Engineer: The target is a thioredoxin family protein from Ureaplasma, possibly one domain of it: MLKMLSKEDNLDALLATSQEKPLLLVFSATWCPPCRMLAKEIERLDDEMHGDEYNIVKVDVDQFNSLASQYGVSSIPSSFFIKNKEIVENKVGFMDINTLLVKLNKLK

The starting binder is a nanobody: DVQLVESGGGLVQPGGSLRLSCAASESFFRIFAMAWYRQGPGEQRELVAVINVMGSTTYADSVKGRFTISRDNAKNMVYLLMSNLRPEDTAVYYCNRLDGEPWGQGTQVTVSS

Folding the sequences together gives this model.
């Protein structure tokens, strides 16, 4: 599953899916060029993996600035790799699809 | 759901110290910013201190330099070390994730001579 976080979403429920499969939480913005580059790699990942092996939630920091602050996000894109309701790793900056796959597969 | 149990409150003289504890029943708490709030008699609950997911802290101006929030994710615990307590710090203290519900019962802190 790949989705952009909306105000109607239950964030707690989305985070809880990390008990069953890896969750990638990505803080980004539309005006941010490396964020757009990362988004394309994520879309390729979702297309190739059929969205069944990983959950990916994208957060627009302009719409969710309080949540970004709660995660200590000072640079974008910032990515959090989550399994079993715990942050296993976080990374600031661009990642290509191969890097994304390596990190996500370690959480299976 | 997450249960939050506050403890460590009591009666203390002005200038004294207390350490409040907050036990969370689930590891889910580790991926949220956690906070302490307080509510004095006849007042609304106010935010006292926040510790974010990465461990950075912020404080209300009225407690800055006197209170320290910390967390122990291995034990699912949040702490508030209160120093140089004043009568105006008298309140029921609550912990929660930032902007979270429901609330625990809180722990009473009373500062009087």
């Amino acid at each position: 599953m790949l989705k952009m976080l909306s105000k109607e979403d239950n964030l707690d429920a989305l985070l809880a899916t990390s008990q069953e499969k890896p969750l990638l939480l990505v803080f980004s913005a539309t005006w941010c060029p490396p964020c757009r580059m990362l988004a394309k790699e994520i879309e390729r990942l979702d297309d190739e993996m059929h969205g069944d092996e990983y959950n990916i939630v994208k957060v627009d920091v302009d719409q969710f600035n309080s949540l970004a602050s709660q995660y200590g996000v000072s640079s974008i894109p910032s990515s959090f790799f989550i399994k079993n309701k715990e942050i296993v790793e976080n990374k600031v900056g661009f990642m290509d699809i191969n890097t994304l796959l390596v990190k996500l597969n370690k959480l299976k | 759901d997450v249960q939050l149990v506050e403890s460590g409150g009591g009666l203390v003289q002005p200038g004294g110290s207390l350490r409040l504890s907050c036990a969370a029943s689930e590891s889910f708490f580790r991926i949220f910013a956690m906070a302490w709030y307080r509510q004095g008699p006849g007042e609304q609950r106010e935010l006292v201190a926040v510790i974010n997911v990465m461990g950075s802290t912020t404080y209300a101006d009225s407690v800055k330099g006197r209170f320290t929030i910390s967390r122990d994710n291995a034990k699912n615990m949040v702490y508030l070390l209160m120093s140089n307590l004043r009568p105006e710090d008298t309140a029921v203290y609550y912990c929660n994730r930032l902007d979270g519900e429901p609330w625990g019962q809180g722990t009473q802190v009373t500062v009087s001579s």

How does it sit?

Analyst: Structures and binding effects here are all computed, with no experimental measurements. Numbering is sequential along each chain, not an antibody scheme.

In CDR1, F28, I31 and F32 gather around target L15, on a helix. I31 also touches target K85, E86 and I87 and hydrogen-bonds through its backbone to Y71, while R30 forms a salt bridge with target E86. Binder A33, N52, V53 and L98 surround target Q70, on another helix. In CDR3, R97 pairs with target D12.

Engineer: Would the V53I mutant outcompete the starting design?

Analyst: No, plausibly it would lose badly. CDR2's V53 rests against target Q70 and Y71, with a backbone-to-backbone hydrogen bond to Q70. The mutant has no reliable pose, suggesting that even one more carbon crowds this spot.

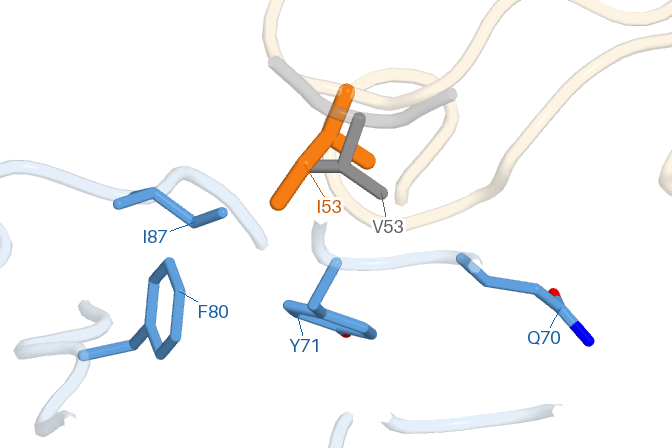
V53I overlaid on the earlier pose by target Q70, Y71, F80 and I87, with the old side chain gray, the new orange and the target blue. Here and below, any dashes link polar atoms that lie close in one sampled model; a bond that most other predictions lack is treated as absent in the text.

Engineer: How would you describe the impact of F32K+A33Y+N52T?

Analyst: Strongly negative, most likely. F32 covers target L15, while A33 and N52 meet target Q70. Charge beside a leucine or a ring replacing alanine could hurt, but the mutant finds no convincing placement and the edits can't be separated.

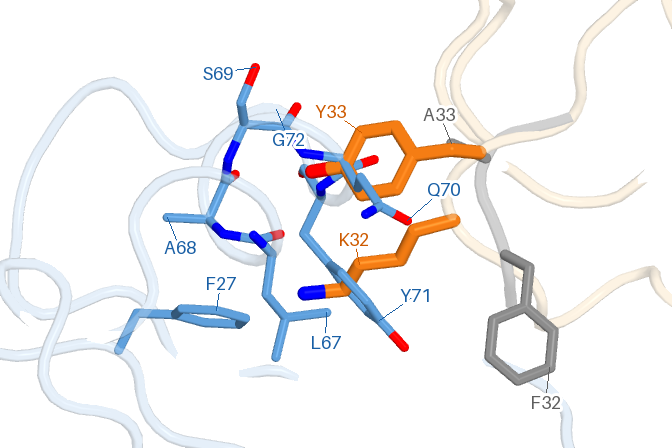
A33Y and F32K overlaid on the earlier pose, near target S69, Q70 and Y71.

Engineer: I31L: keep or toss?

Analyst: Keep; predicted binding improves. Leucine retains isoleucine's contacts and also reaches target I82, on a strand. Branching farther from the backbone probably suits this hydrophobic patch. This becomes the baseline.

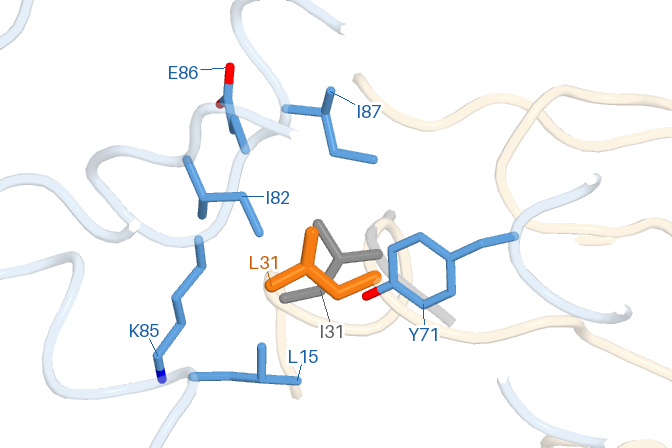
I31L among target L15, Y71, I82 and I87.

Engineer: After F28I+M54I+L98E, does the nanobody bind more or less avidly?

Analyst: Much more avidly, the prediction says. Position 28 trades target D12 for L15, a more natural hydrophobic partner, and keeps K85. CDR2's M54 only grazed the target, whereas I54 settles against its loop residue G72. In CDR3, E98 largely gives up leucine's contact with target Q70. Binder F32 also gains target L11 and D12. No edit can take sole credit, and all three join the baseline.

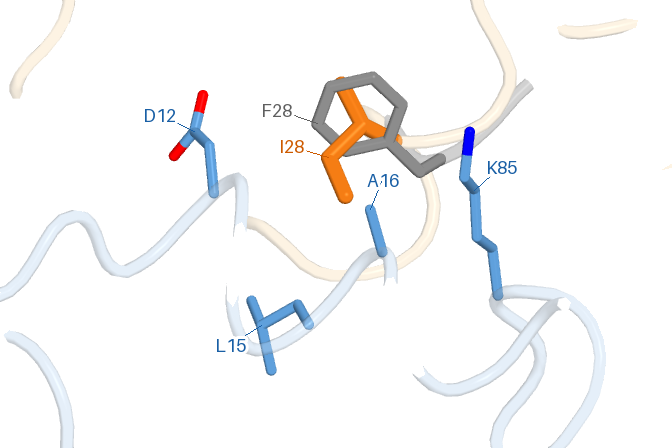
F28I beside target D12, L15, A16 and K85.

Engineer: Would S27Q+L31E+V53S beat that baseline?

Analyst: No, it is expected to lose heavily, with no dependable pose. S27 only brushes target K85, but L31 and V53 both lie against target I87. Polar replacements plausibly spoil that packing, though the blame can't be divided.

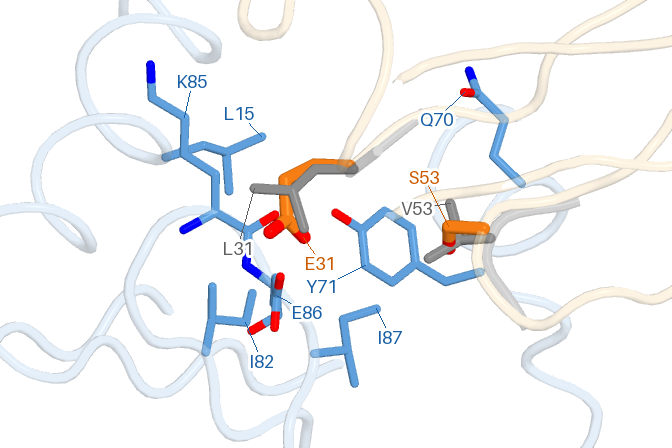
L31E and V53S overlaid on the earlier pose, near target Q70, Y71, I82 and I87.

Engineer: What is the impact of L31F+A33G+N52Y?

Analyst: Very negative, most likely, and the placement is uncertain. In the baseline, A33 touches target Q70 and bonds to it through the backbone, with N52 alongside. Glycine may loosen the loop, while rings at binder 31 and 52 may crowd the interface.

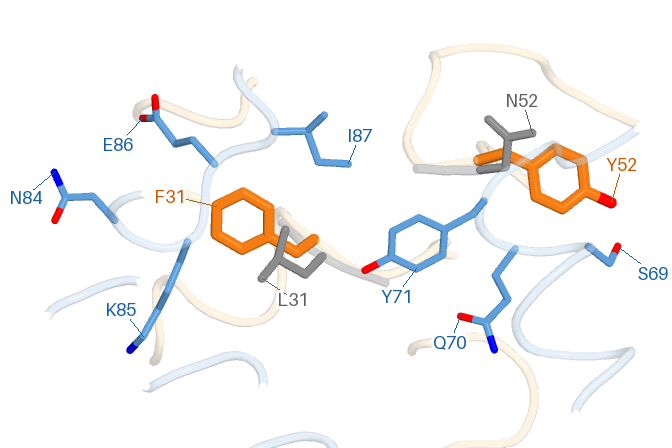
L31F and N52Y overlaid on the earlier pose, near target Q70, Y71 and I87.

Engineer: R97Y: keep or toss?

Analyst: Toss; modelled binding worsens sharply. The salt bridge to target D12 disappears, and tyrosine finds no lasting contact. That acidic residue apparently wants a positive partner.

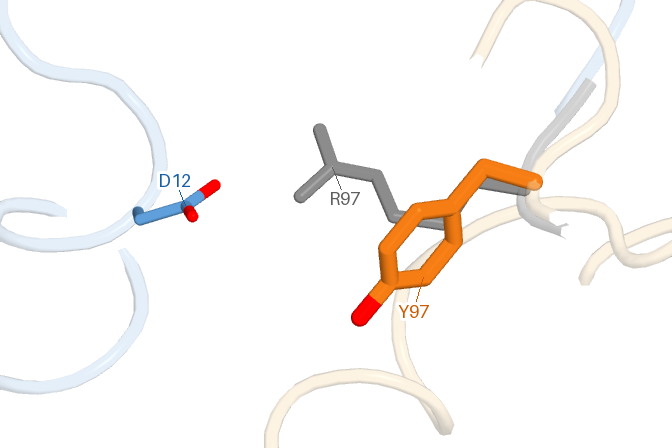
R97Y near target D12.

Engineer: With L31F alone, is binding more or less avid?

Analyst: Much less avid, in the model. Phenylalanine keeps most of leucine's contacts but loses target E86. Elsewhere, binder I28 leaves target K85, F32 leaves target L11, and V53 leaves target I87. The ring seems to displace its neighbors.

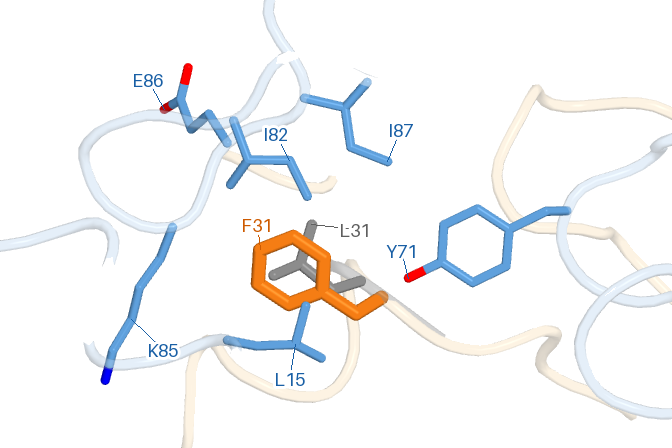
L31F among target L15, I82, E86 and I87.

Engineer: Would I54Q outcompete the baseline?

Analyst: Plausibly not; they look evenly matched. Glutamine exchanges contact with target G72 for a hydrogen bond to the target's Y71 backbone and packing against its F80. The trade seems to balance, and the baseline retains I54.

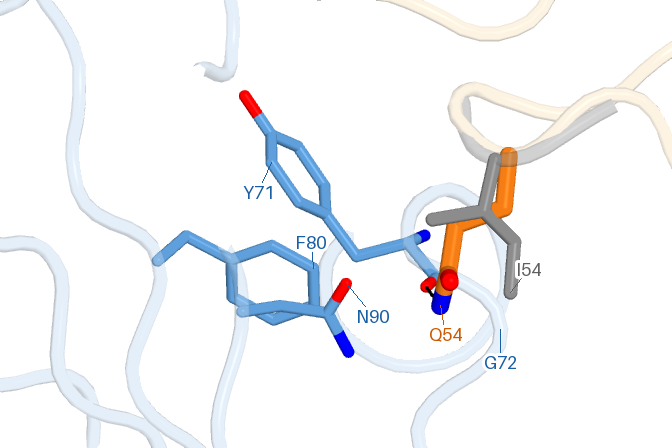
I54Q by target Y71, G72, F80 and N90.

Engineer: How does L31G+R97F+E98S affect binding?

Analyst: Very negatively, most likely, with no trustworthy pose. Glycine removes the side chain that meets target L15, I82 and I87, and phenylalanine cannot form a salt bridge with target D12. E98 had little contact to lose. Either of the first two edits might explain it.

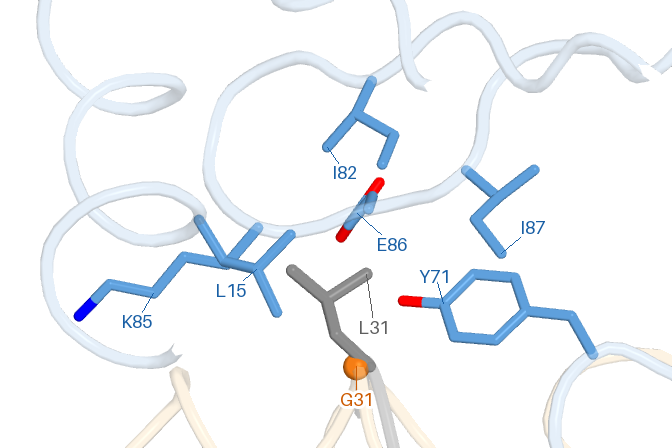
L31G overlaid on the earlier pose, among target L15, I82 and I87.

Engineer: I28L+F32Y+N52Q: keep or toss?

Analyst: Toss; predicted binding falls steeply. Y32 hydrogen-bonds to target D12 while keeping L11 and L15, and Q52 adds a bond to the target's S69 backbone. But L28 loses isoleucine's hold on target L15 and K85. Lost packing may outweigh the new bonds, though no edit is isolated.

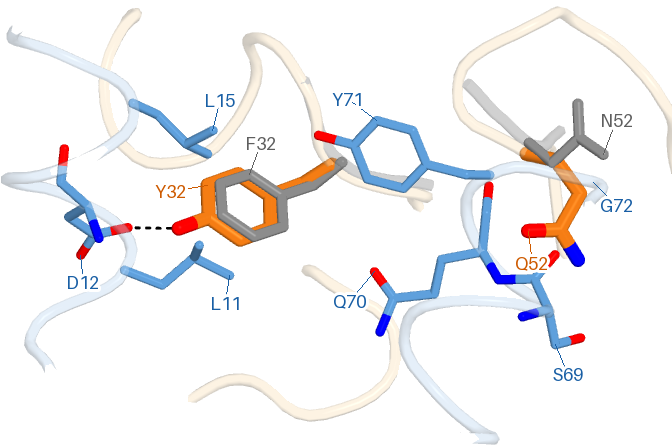
F32Y and N52Q near target D12, L15, S69 and Q70.

Engineer: Does V53Y make binding more or less avid?

Analyst: Far less avid, the model suggests, and no clear pose emerges. As with isoleucine, the space valine occupies against target Q70, Y71 and I87 seems too tight for something larger.

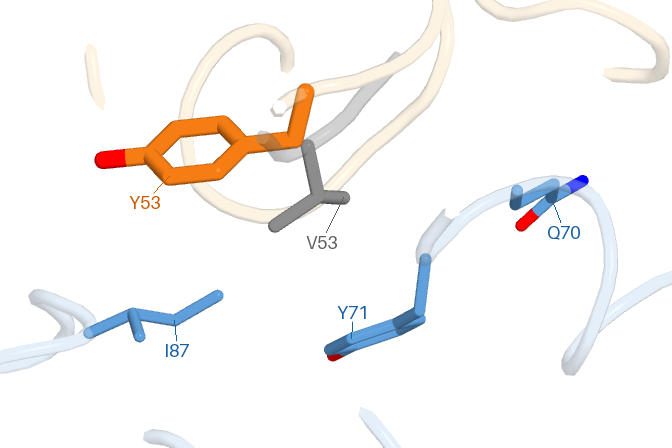
V53Y beside target Q70, Y71 and I87.

Engineer: Would L31W+F32W+V53F beat the baseline?

Analyst: No, plausibly it would lose by a wide margin. It has no settled placement. All three edits enlarge side chains already touching the target, and added bulk at binder 31 or 53 has fared poorly alone, so crowding is a reasonable guess.

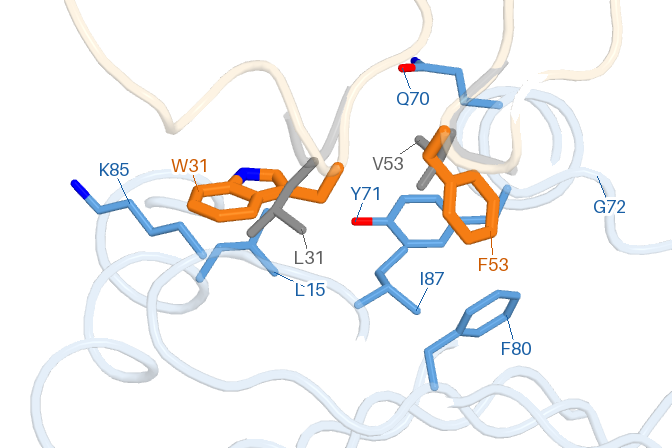
L31W and V53F overlaid on the earlier pose, near target L15, Y71 and I87.

Engineer: What impact does the reversion L31I have?

Analyst: Strongly negative, most likely. Contact with target I82 goes again. Binder F32 also loses target L11, and A33 its backbone bond to target Q70. The isomers are equal in size, so shape appears decisive.

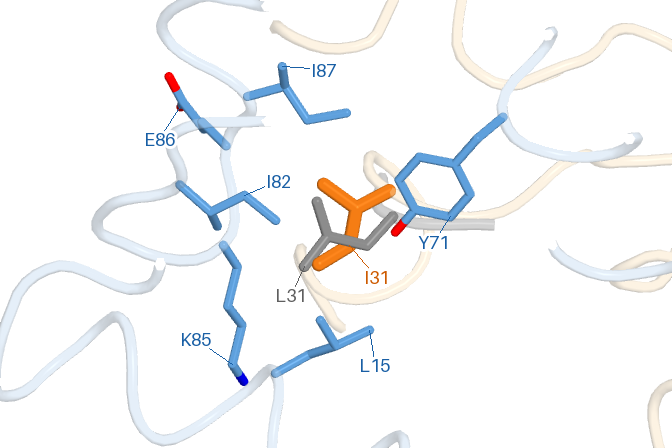
L31I among target L15, Y71, I82 and I87.

Engineer: N52L: keep or toss?

Analyst: Toss; computed binding worsens. Leucine still touches target Q70, and binder S27 even gains a hydrogen bond to target K85, so the contacts don't explain the loss.

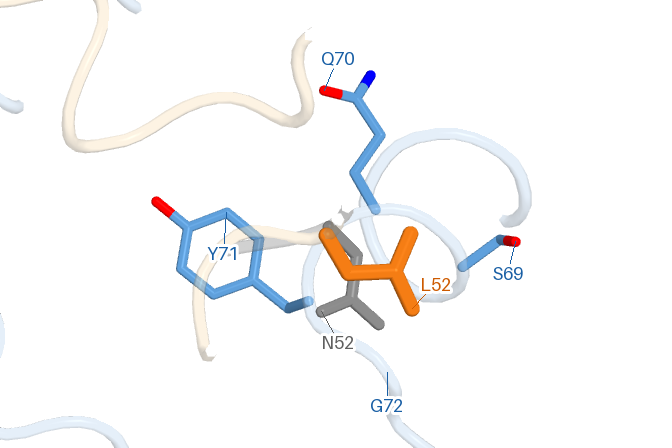
N52L beside target S69, Q70, Y71 and G72.

Engineer: After F32K+A33F+D99H, is binding more or less avid?

Analyst: Much less avid, by prediction, with the pose left in doubt. Lysine replaces the ring lying on target L11, D12 and L15, and phenylalanine may not fit where alanine meets target Q70. CDR3's D99 only skims target S66 and Q70. The individual effects are unresolved.

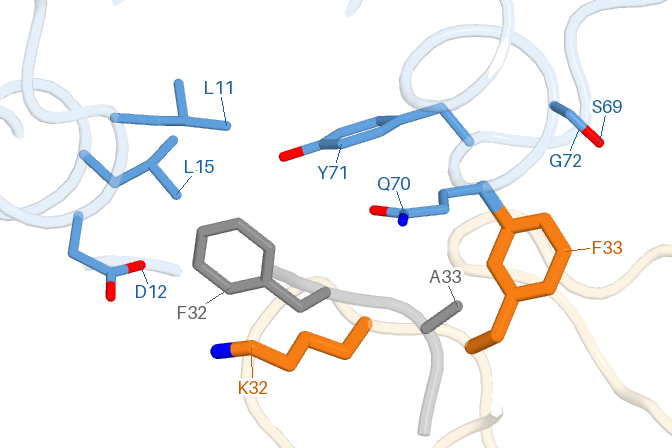
F32K and A33F near target L11, D12, L15 and Q70.

Engineer: Would S27W outcompete the baseline?

Analyst: No, plausibly it would lose. Serine hardly reaches target K85, while tryptophan lies against target A16, Q19 and K85. However, binder I28 loses target L15 and K85, and R30 its salt bridge to target E86. The new contacts seem to cost more valuable ones.

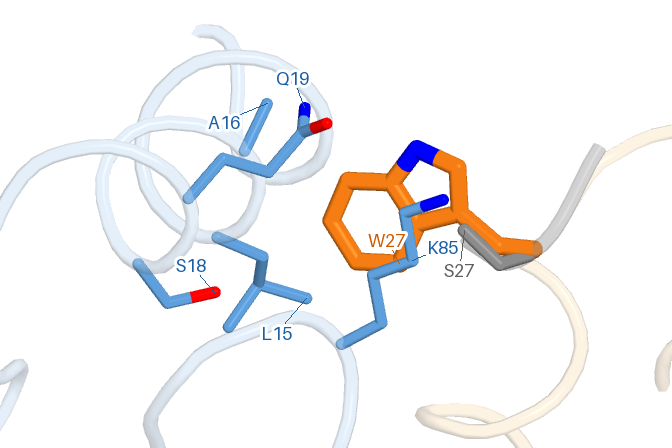
S27W by target A16, Q19 and K85.

Engineer: Which design comes out best overall?

Analyst: The one carrying F28I+I31L+M54I+L98E, which has a confidently modelled interface and is predicted to bind far better than the start: DVQLVESGGGLVQPGGSLRLSCAASESIFRLFAMAWYRQGPGEQRELVAVINVIGSTTYADSVKGRFTISRDNAKNMVYLLMSNLRPEDTAVYYCNREDGEPWGQGTQVTVSS

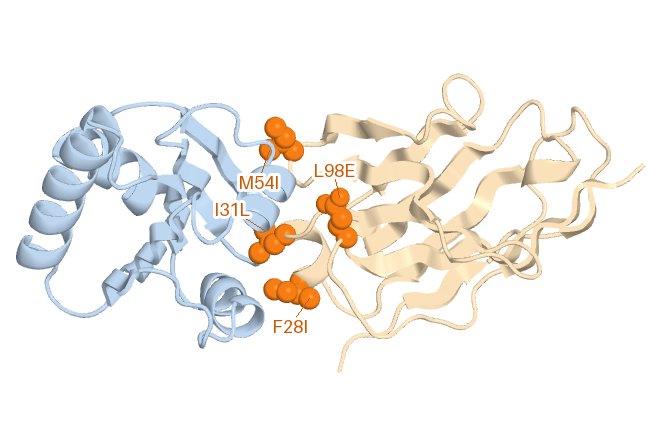
The final complex, with the target pale blue, the binder pale orange and the changed side chains as orange spheres.

Engineer: What does this target want from a binder?

Analyst: The predictions favor closely fitted hydrophobic packing flanked by salt bridges. Binder 31 wants leucine against target L15, I82 and I87, with I28 and F32 also covering target L15. Around target Q70, they favor small A33 and V53, with their backbone hydrogen bonds, and asparagine over leucine at 52. R97 should stay paired with target D12, and R30 with target E86, although R30 is never edited. Binder 54 accepts isoleucine or glutamine.

They argue against isoleucine or a ring at 31, anything larger than valine at 53, losing the positive charge at 97, and bulk at 27. Extra contacts or hydrogen bonds are not expected to pay when they disturb the existing fit.